# Side-chain replacements in a minibinder against CbpM

A tyrosine stands out as the only aromatic residue at this site on the chaperone modulatory protein CbpM from Rhodospirillales. Around it lie helices rich in leucine and arginine.

The target sequence, possibly one domain of the protein: MIGIEVVVGQLSGLTRQDLERWISNQWVRPDIDDGTYVFREIDFARVRLIQELRDELLVNEEALPVVLLLLDQLYDQRRKMRELCDALRRTAPDDLRRKLAQHLVQSAL

The starting minibinder, 89 residues long: SSSARYEAIGERIIERFERSVSSSSSSSESIERARRGLRLIDIIYGYGVDIEGDDDDREVLRFFYLLAKARFLGDADAVEEVIFLFFLR

Predicted complex (target, then binder):
């Protein structure tokens, strides 16, 4: 719901040139409305993610597309795992939940 | 009350980590790698909250967040605590 100048103004250290390059690389995909970029909340979150990876974790721009691809795959898998774990927590009998929790503790170590 | 218990686990994870850094014979490079990994986990889970929609009562997200941190730091007590809290209450 915001334009590119607002995004650049809200994220210290981000230049318009960097953001335009990220759009060109398809690392973030804002909508185009009436010839201008429109960033939804999810698009803004994506820009912030890329900036944090580059500036705080020092991921170079050659590695960024690889990291973003892996993160996108991770989020897909985690969403499914979250749904499964929540369903098991809510519906399994107490004895089964105990055995499951003990197994997960052992395998998580 | 459930939210408070997750917060307490998170606080203990951080306290144990900072204590180990303060008294550690570990190299400063090892400590820096650990801090970078923790920052990555914070970034990933913050982004995950942003793309899932903000829901303060989402216990499942807190569970996975704390589990990731506990496992990364090798904090076996925290791993056990968060798994038991989530599944056994």
């Amino acid at each position: 719901m915001i334009g590119i100048e607002v995004v650049v103004g809200q994220l210290s250290g981000l230049t318009r040139q960097d953001l335009e390059r990220w759009i060109s690389n398809q690392w973030v995909r804002p909508d185009i409305d009436d010839g201008t970029y429109v960033f939804r909340e999810i698009d803004f979150a994506r820009v912030r993610l890329i900036q944090e990876l580059r500036d705080e974790l020092l991921v170079n721009e050659e590695a960024l597309p690889v990291v973003l691809l892996l993160l996108d795959q991770l989020y897909d898998q985690r969403r499914k795992m979250r749904e499964l774990c929540d369903a098991l927590r809510r519906t399994a009998p107490d004895d089964l939940r105990r055995k499951l929790a003990q197994h997960l503790v052992q395998s998580a170590l | 009350s459930s939210s408070a218990r997750y917060e307490a686990i998170g606080e203990r994870i951080i306290e144990r980590f900072e204590r180990s850094v303060s008294s550690s014979s570990s190299s400063s490079e090892s400590i820096e790698r650990a801090r970078r990994g923790l920052r990555l986990i914070d970034i990933i889970y913050g982004y995950g909250v942003d793309i899932e929609g903000d829901d303060d009562d989402r216990e499942v997200l807190r569970f996975f967040y704390l589990l990731a941190k506990a496992r990364f730091l090798g904090d076996a007590d925290a791993v056990e605590e968060v798994i038991f809290l989530f599944f056994l209450r």

All structures here are computed, and each reported effect reflects a prediction about the interface rather than a measurement.

## L61Y

With L61Y, the modelled interface improves. Leucine and tyrosine at this position in binder helix 3 both rest against target Arg82, while binder Ile51 loses touch with target Ile42. An aromatic ring may suit arginine's flat, charged group better, though the contacts alone do not explain the gain. Tyr61 is carried forward.

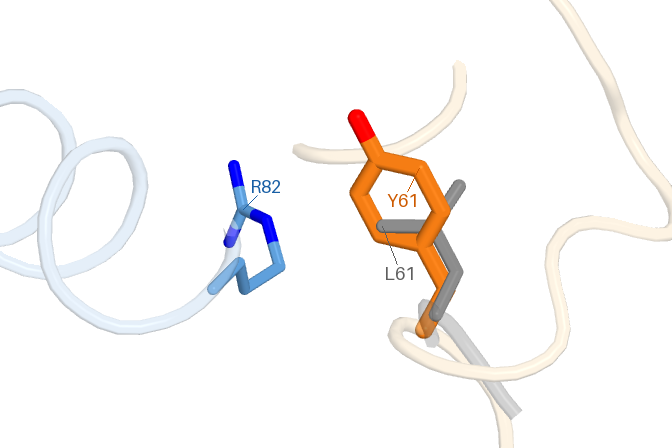
L61Y beside target Arg82, with the old side chain gray, the new one orange and the target blue. These views use one predicted model apiece and draw its polar contacts as dashes; a bond that most other predictions lack is treated as absent in the text.

## Y45A

Y45A makes the modelled interface deteriorate sharply. Tyr45 in binder helix 2 lies against target Arg78 and hydrogen-bonds to it, whereas alanine makes no lasting contact. Binder Arg39 also leaves target Leu57. Removing the large side chain may cost both direct contact and support for the helix's position, and Tyr45 stays.

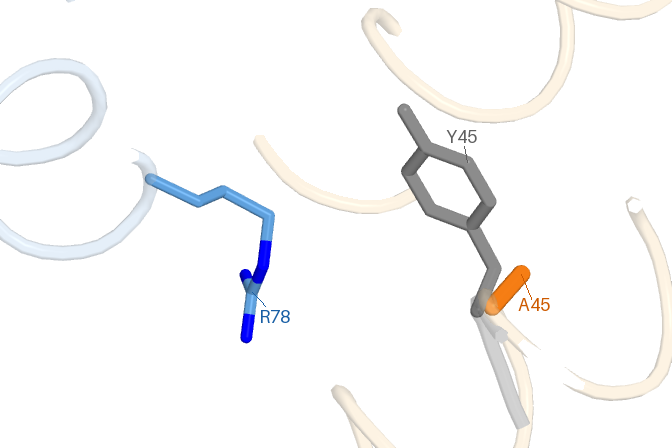
Y45A beside target Arg78.

## F64Y

The modelled interface deteriorates with F64Y. Phe64 in binder helix 3 nestles among target Met81, Arg82 and Cys85. Tyrosine keeps only Arg82, although binder Ile51 regains target Ile42. The added hydroxyl probably fits poorly beside the two largely nonpolar, sulfur-containing side chains. Phe64 is retained.

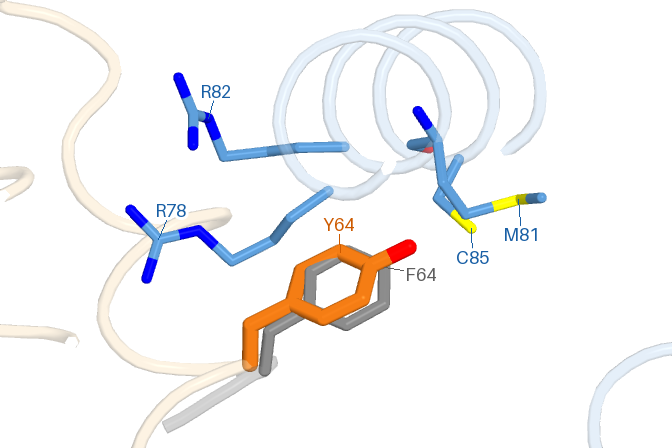
F64Y among target Arg78, Met81, Arg82 and Cys85.

## D50T, F84D, F86Y and L88H

When D50T, F84D, F86Y and L88H are combined, the modelled interface deteriorates. In binder helix 2, Thr50 touches target Glu41 and Ala45 but lacks aspartate's salt bridge to Arg48. In helix 4, Asp84 gives up the phenylalanine's contacts with target Ala101, Gln102 and Val105, while Tyr86 keeps target Cys85 and Arg89. Binder His88 only grazes target Arg97, where leucine covers Arg97, Arg98 and Ala101. Reduced nonpolar contact is a plausible cause, but no replacement is isolated. None is kept.

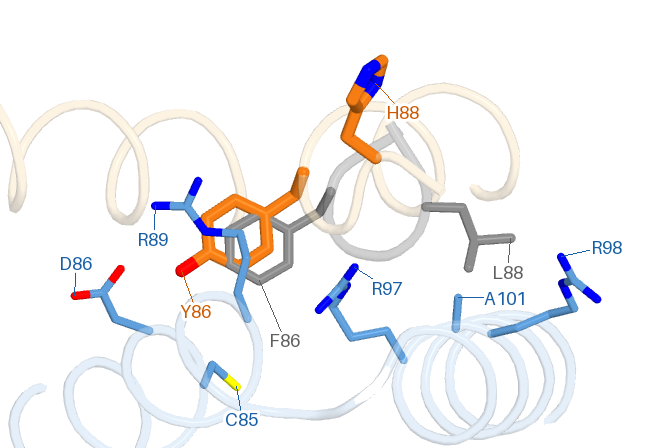
F86Y and L88H with target Cys85, Arg89, Arg97, Arg98 and Ala101.

## L40F, G48D, E52D and E59D

When L40F, G48D, E52D and E59D are combined, the modelled interface improves. In binder helix 2, Phe40 reaches target Leu71 as well as Leu57. Where glycine merely brushes target Tyr75, binder Asp48 rests against it and forms salt bridges with target Arg78 and Arg82. Binder Asp52 keeps the bridge to target Arg82, loses that to Arg79 and gains a hydrogen bond to Tyr75.

In exchange, Asp59 in binder helix 3 loses its bridge to target Arg89, and binder Asp50 leaves target Ala45. An extra acid among arginines and a larger ring among leucines plausibly outweigh these losses. This mutant becomes the best design so far.

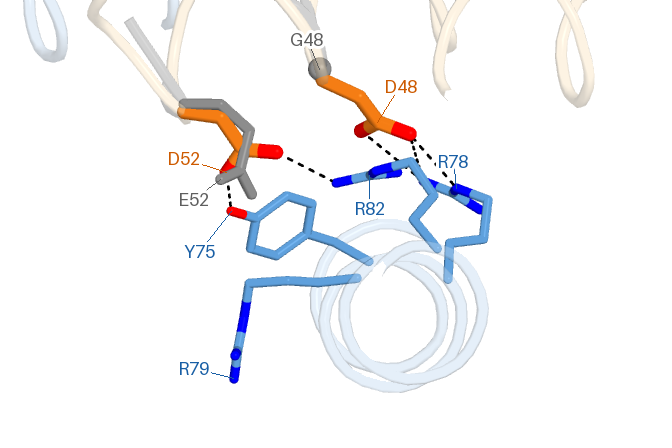
E52D and G48D facing target Tyr75, Arg78, Arg79 and Arg82.

## F40L, I51L and Y61L

With F40L, I51L and Y61L, the modelled interface deteriorates severely. The binder cannot be placed reliably, so its new contacts are unknown. Beforehand, binder Phe40 touches target Leu57 and Leu71, binder Ile51 touches target Tyr75, and binder Tyr61 touches target Arg82. Losing two rings while reshaping position 51 may loosen several patches at once. The mutant is dropped.

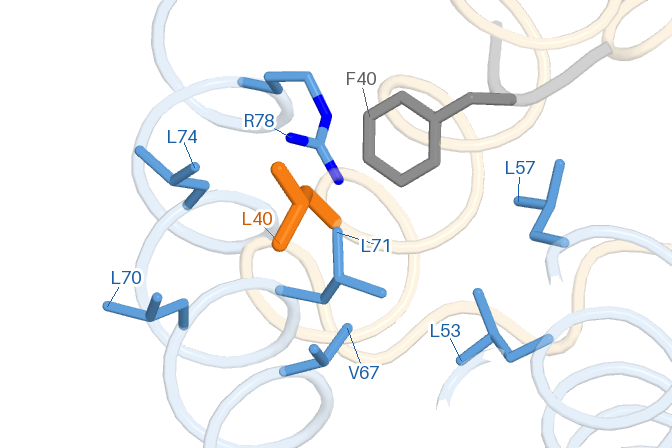
F40L laid onto the earlier design's pose, near target Leu53, Leu57 and Leu71.

## I44L, G46E and Y65N

The modelled interface improves with I44L, G46E and Y65N. Leu44 in binder helix 2 keeps target Leu71 and adds Arg78. Binder Glu46 brings a like charge near target Glu52, where glycine makes no contact, and position 65 in helix 3 has no steady partner before or after.

Elsewhere, binder Asp48 shifts its packing from target Tyr75 to Arg82, and binder Asp50 regains target Ala45. Binder Tyr45 and Phe87 stop resting on target Arg78 and Arg89, respectively. Leucine's shape may help, but these mixed changes identify no clear cause. All three replacements are carried forward.

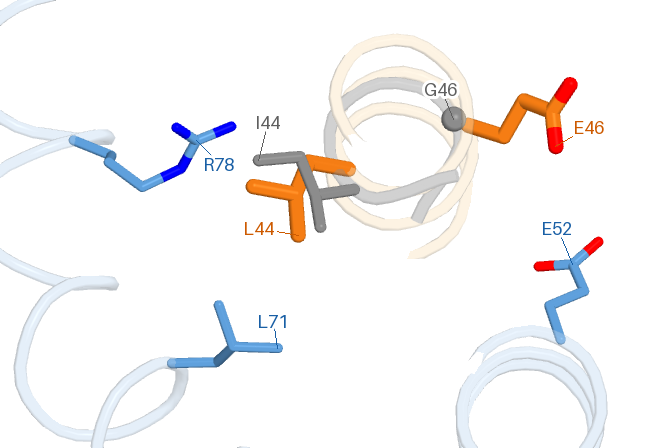
I44L and G46E with target Glu52, Leu71 and Arg78.

## D59Y, E80T and F87W

D59Y, E80T and F87W make the modelled interface deteriorate greatly, leaving no trustworthy arrangement of the two chains. In the best design so far, binder Asp59 grazes target Arg89 and binder Glu80 touches target Val105. Binder Phe87 fits against target Leu100, Ala101 and Leu104. Tryptophan may be too bulky there, but the other replacements could equally be responsible. None is kept.

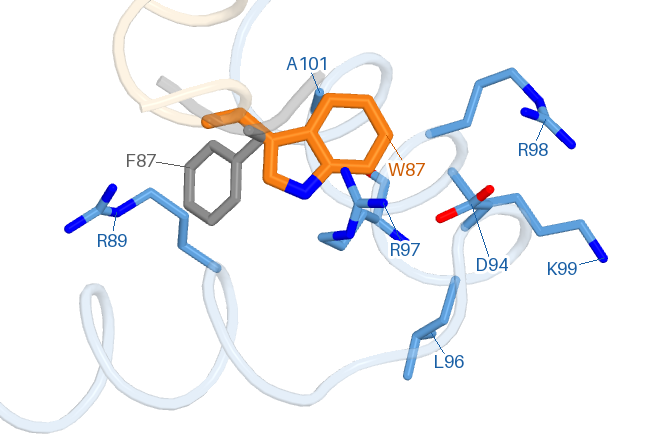
F87W laid onto the earlier design's pose, near target Arg89, Arg97, Arg98 and Ala101.

## F40I, F64W and F87W

For F40I, F64W and F87W together, the modelled interface deteriorates sharply. Binder Ile40 keeps target Leu57 but loses Leu53 and Leu71. Binder Trp64 keeps target Met81 and trades Arg82 and Cys85 for Arg78. Binder Trp87 gains target Cys85, Leu88 and Arg89 while losing Leu100. The hydrogen bond from binder Asp52 to target Tyr75 also disappears. The larger rings may displace the helices, so touching more residues need not mean fitting better. The mutant is set aside.

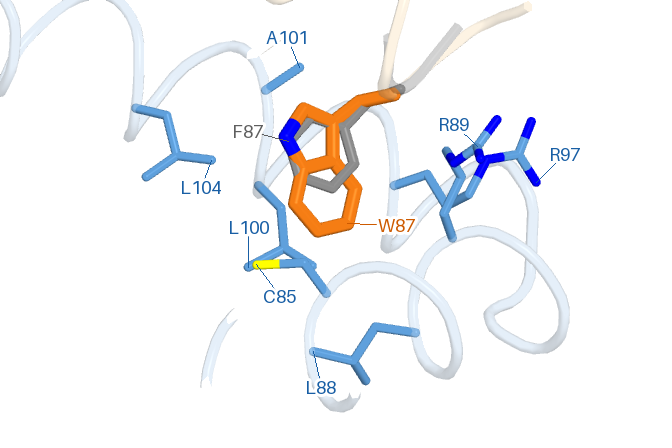
F87W among target Cys85, Leu88, Arg89, Leu100, Ala101 and Leu104.

## F86K

With F86K, the modelled interface deteriorates severely. Phe86 in binder helix 4 lies against target Cys85 and Arg89, and the lysine mutant has no dependable placement. Lysine removes the ring and would bring positive charge close to an arginine, either of which could account for the result. Phe86 stays.

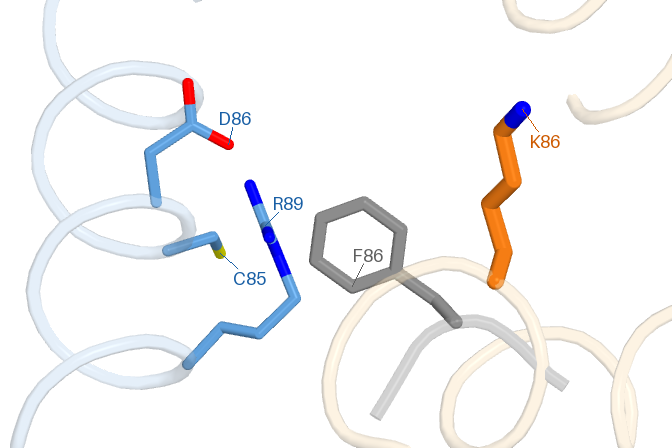
F86K beside target Cys85, Asp86 and Arg89.

## L44N

The modelled interface deteriorates greatly with L44N. Binder Leu44 contacts target Leu71 and Arg78, whereas asparagine turns to target Tyr75 and hydrogen-bonds to it. Binder Arg39 and Ile43 leave target Leu57, and binder Phe40 and Ile43 pick up target Leu49, suggesting that helix 2 shifts. The new hydrogen bond apparently cannot make up for the nonpolar packing. Leu44 is retained.

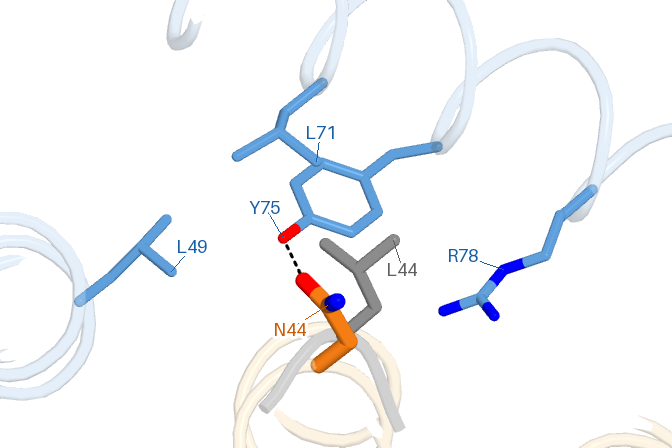
L44N with target Leu49, Leu71, Tyr75 and Arg78.

## D50L, F84S and L88R

Under D50L, F84S and L88R, the modelled interface deteriorates sharply. Binder Leu50 moves from target Ala45 and Arg48 to Glu41 and Ile42. Binder Ser84 and Arg88 lose their predecessors' hold on the target helix spanning Arg97 to Val105, and binder Arg39 leaves target Glu56 and Leu57. Target Arg97 and Arg98 may repel the new arginine, though the three effects cannot be separated. The best design so far stands.

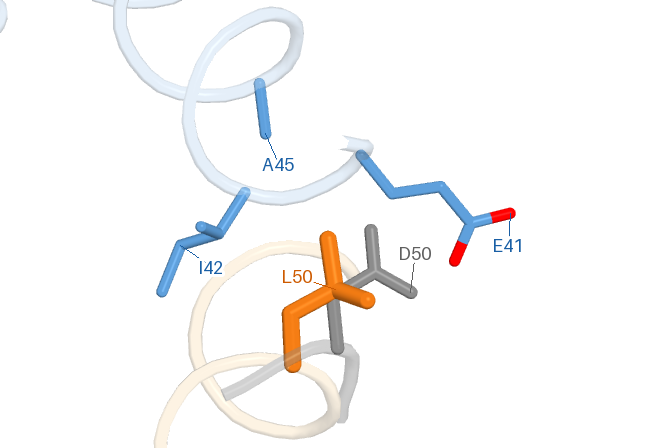
D50L near target Glu41, Ile42 and Ala45, with the old binder laid onto the new pose.

## E46R

E46R leaves the modelled interface essentially unchanged. Binder Glu46 sits near target Glu52 and arginine sits near target Arg48, so one like-charge pairing replaces another. Binder Asp48 gains target Tyr75, while binder Asp50 loses its bridge to target Arg48, which suggests that this bridge is dispensable. Glu46 stays.

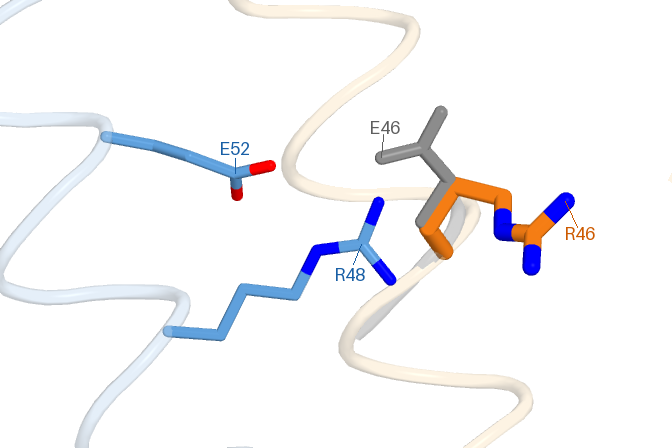
E46R with target Arg48 and Glu52.

## D48N, D57E and F86Y

With D48N, D57E and F86Y, the modelled interface deteriorates severely. The binder's neutral Asn48 touches target Tyr75 but lacks the bridges to Arg78 and Arg82. In a binder loop, Asp57 pairs with target Arg89 and Arg90 despite nearby Asp86, whereas glutamate finds no steady partner. Binder Tyr86 keeps the old ring contacts and adds a hydrogen bond to the backbone of target Asp86. The lost salt bridges are a plausible cause, alongside binder Arg39 and Ile43 leaving target Leu57. The mutant is dropped.

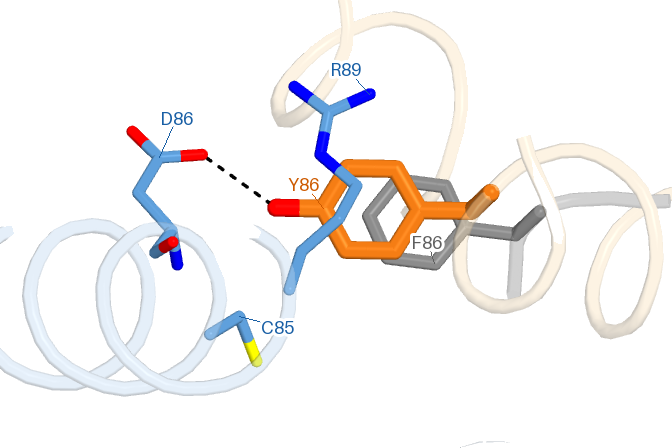
F86Y beside target Cys85, Asp86 and Arg89.

## D48E, D50L and F87Y

The modelled interface deteriorates greatly with D48E, D50L and F87Y. Binder Glu48 preserves the bridges to target Arg78 and Arg82, and binder Tyr87 keeps the phenylalanine's partners while adding target Arg89. Binder Leu50 again trades target Ala45 and Arg48 for Glu41 and Ile42. Farther along helix 2, Phe40 loses target Leu71, and binder Arg39 and Ile43 lose target Leu57. The helix may be pulled off the leucine patch, but by which replacement is unclear. None is kept.

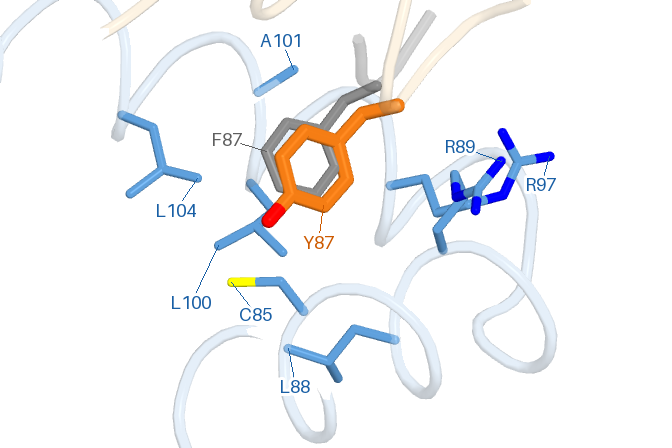
F87Y among target Arg89, Arg97, Leu100, Ala101 and Leu104.

## A4E, F40L, I51V and F84D

With A4E, F40L, I51V and F84D, the modelled interface holds about level. Position 4 in binder helix 1 makes no steady contact either way. Binder Leu40 keeps only target Leu57, binder Val51 keeps target Tyr75 but loses Ile42, and binder Asp84 loses target Ala101, Gln102 and Val105. The contacts do not explain this tolerance. It does suggest that F40L and F84D are not the sole causes of the earlier declines that include them. The mutant is not adopted.

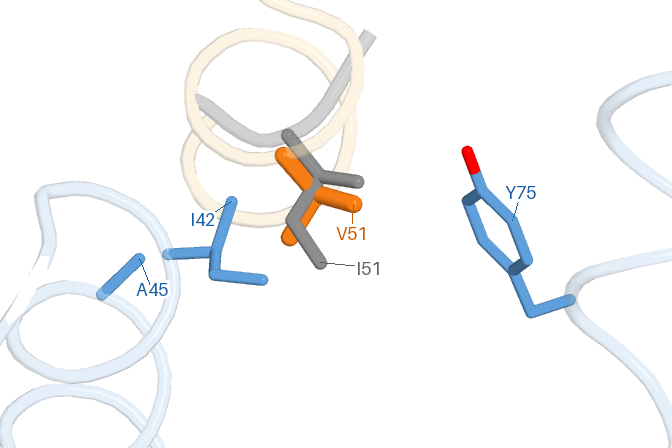
I51V with target Ile42, Ala45 and Tyr75.

## The resulting design

The overall best design carries L40F, I44L, G46E, G48D, E52D, E59D, L61Y and Y65N. Its modelled interface improves greatly on the start and is predicted with confidence.

Its sequence: SSSARYEAIGERIIERFERSVSSSSSSSESIERARRGLRFIDILYEYDVDIDGDDDDRDVYRFFNLLAKARFLGDADAVEEVIFLFFLR

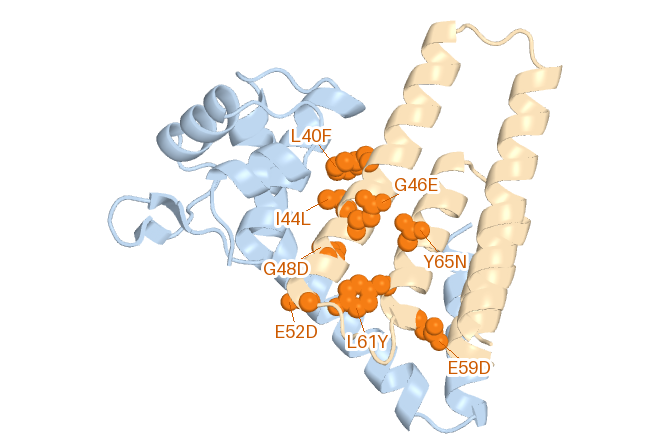
The whole final complex, with the target pale blue, the binder pale orange and side chains that differ from the start as orange spheres.

## What CbpM wants from a binder

The predictions favor nonpolar side chains at binder positions 40, 43 and 44, facing the target's Leu53, Leu57 and Leu71 patch. The evidence is clearest at 44, where leucine fares far better than asparagine. Position 40 can accept leucine in place of phenylalanine in at least one combination.

Along the target's arginine-rich helix, they favor aromatic rings and short acids. Single replacements support binder Tyr61 against target Arg82, binder Phe64 against target Met81, Arg82 and Cys85, and binder Phe86 against target Cys85 and Arg89. Binder Tyr45 is also preferred to alanine, although its contact with target Arg78 does not persist. Aspartates at binder positions 48, 52 and 57 together pair with target Arg78, Arg82, Arg89 and Arg90, but their support comes only from combined replacements. The same caution applies to binder Asp50, and to binder Phe87 and Leu88 against the target helix around Ala101.

Binder position 46 tolerates either charge, and Phe84 appears less important than its contacts imply. The predictions disfavor a ring hydroxyl at 64, lysine at 86 and a small polar residue at 44. Less certainly, they also disfavor enlarging Phe87 or removing the acids that face the target's arginines.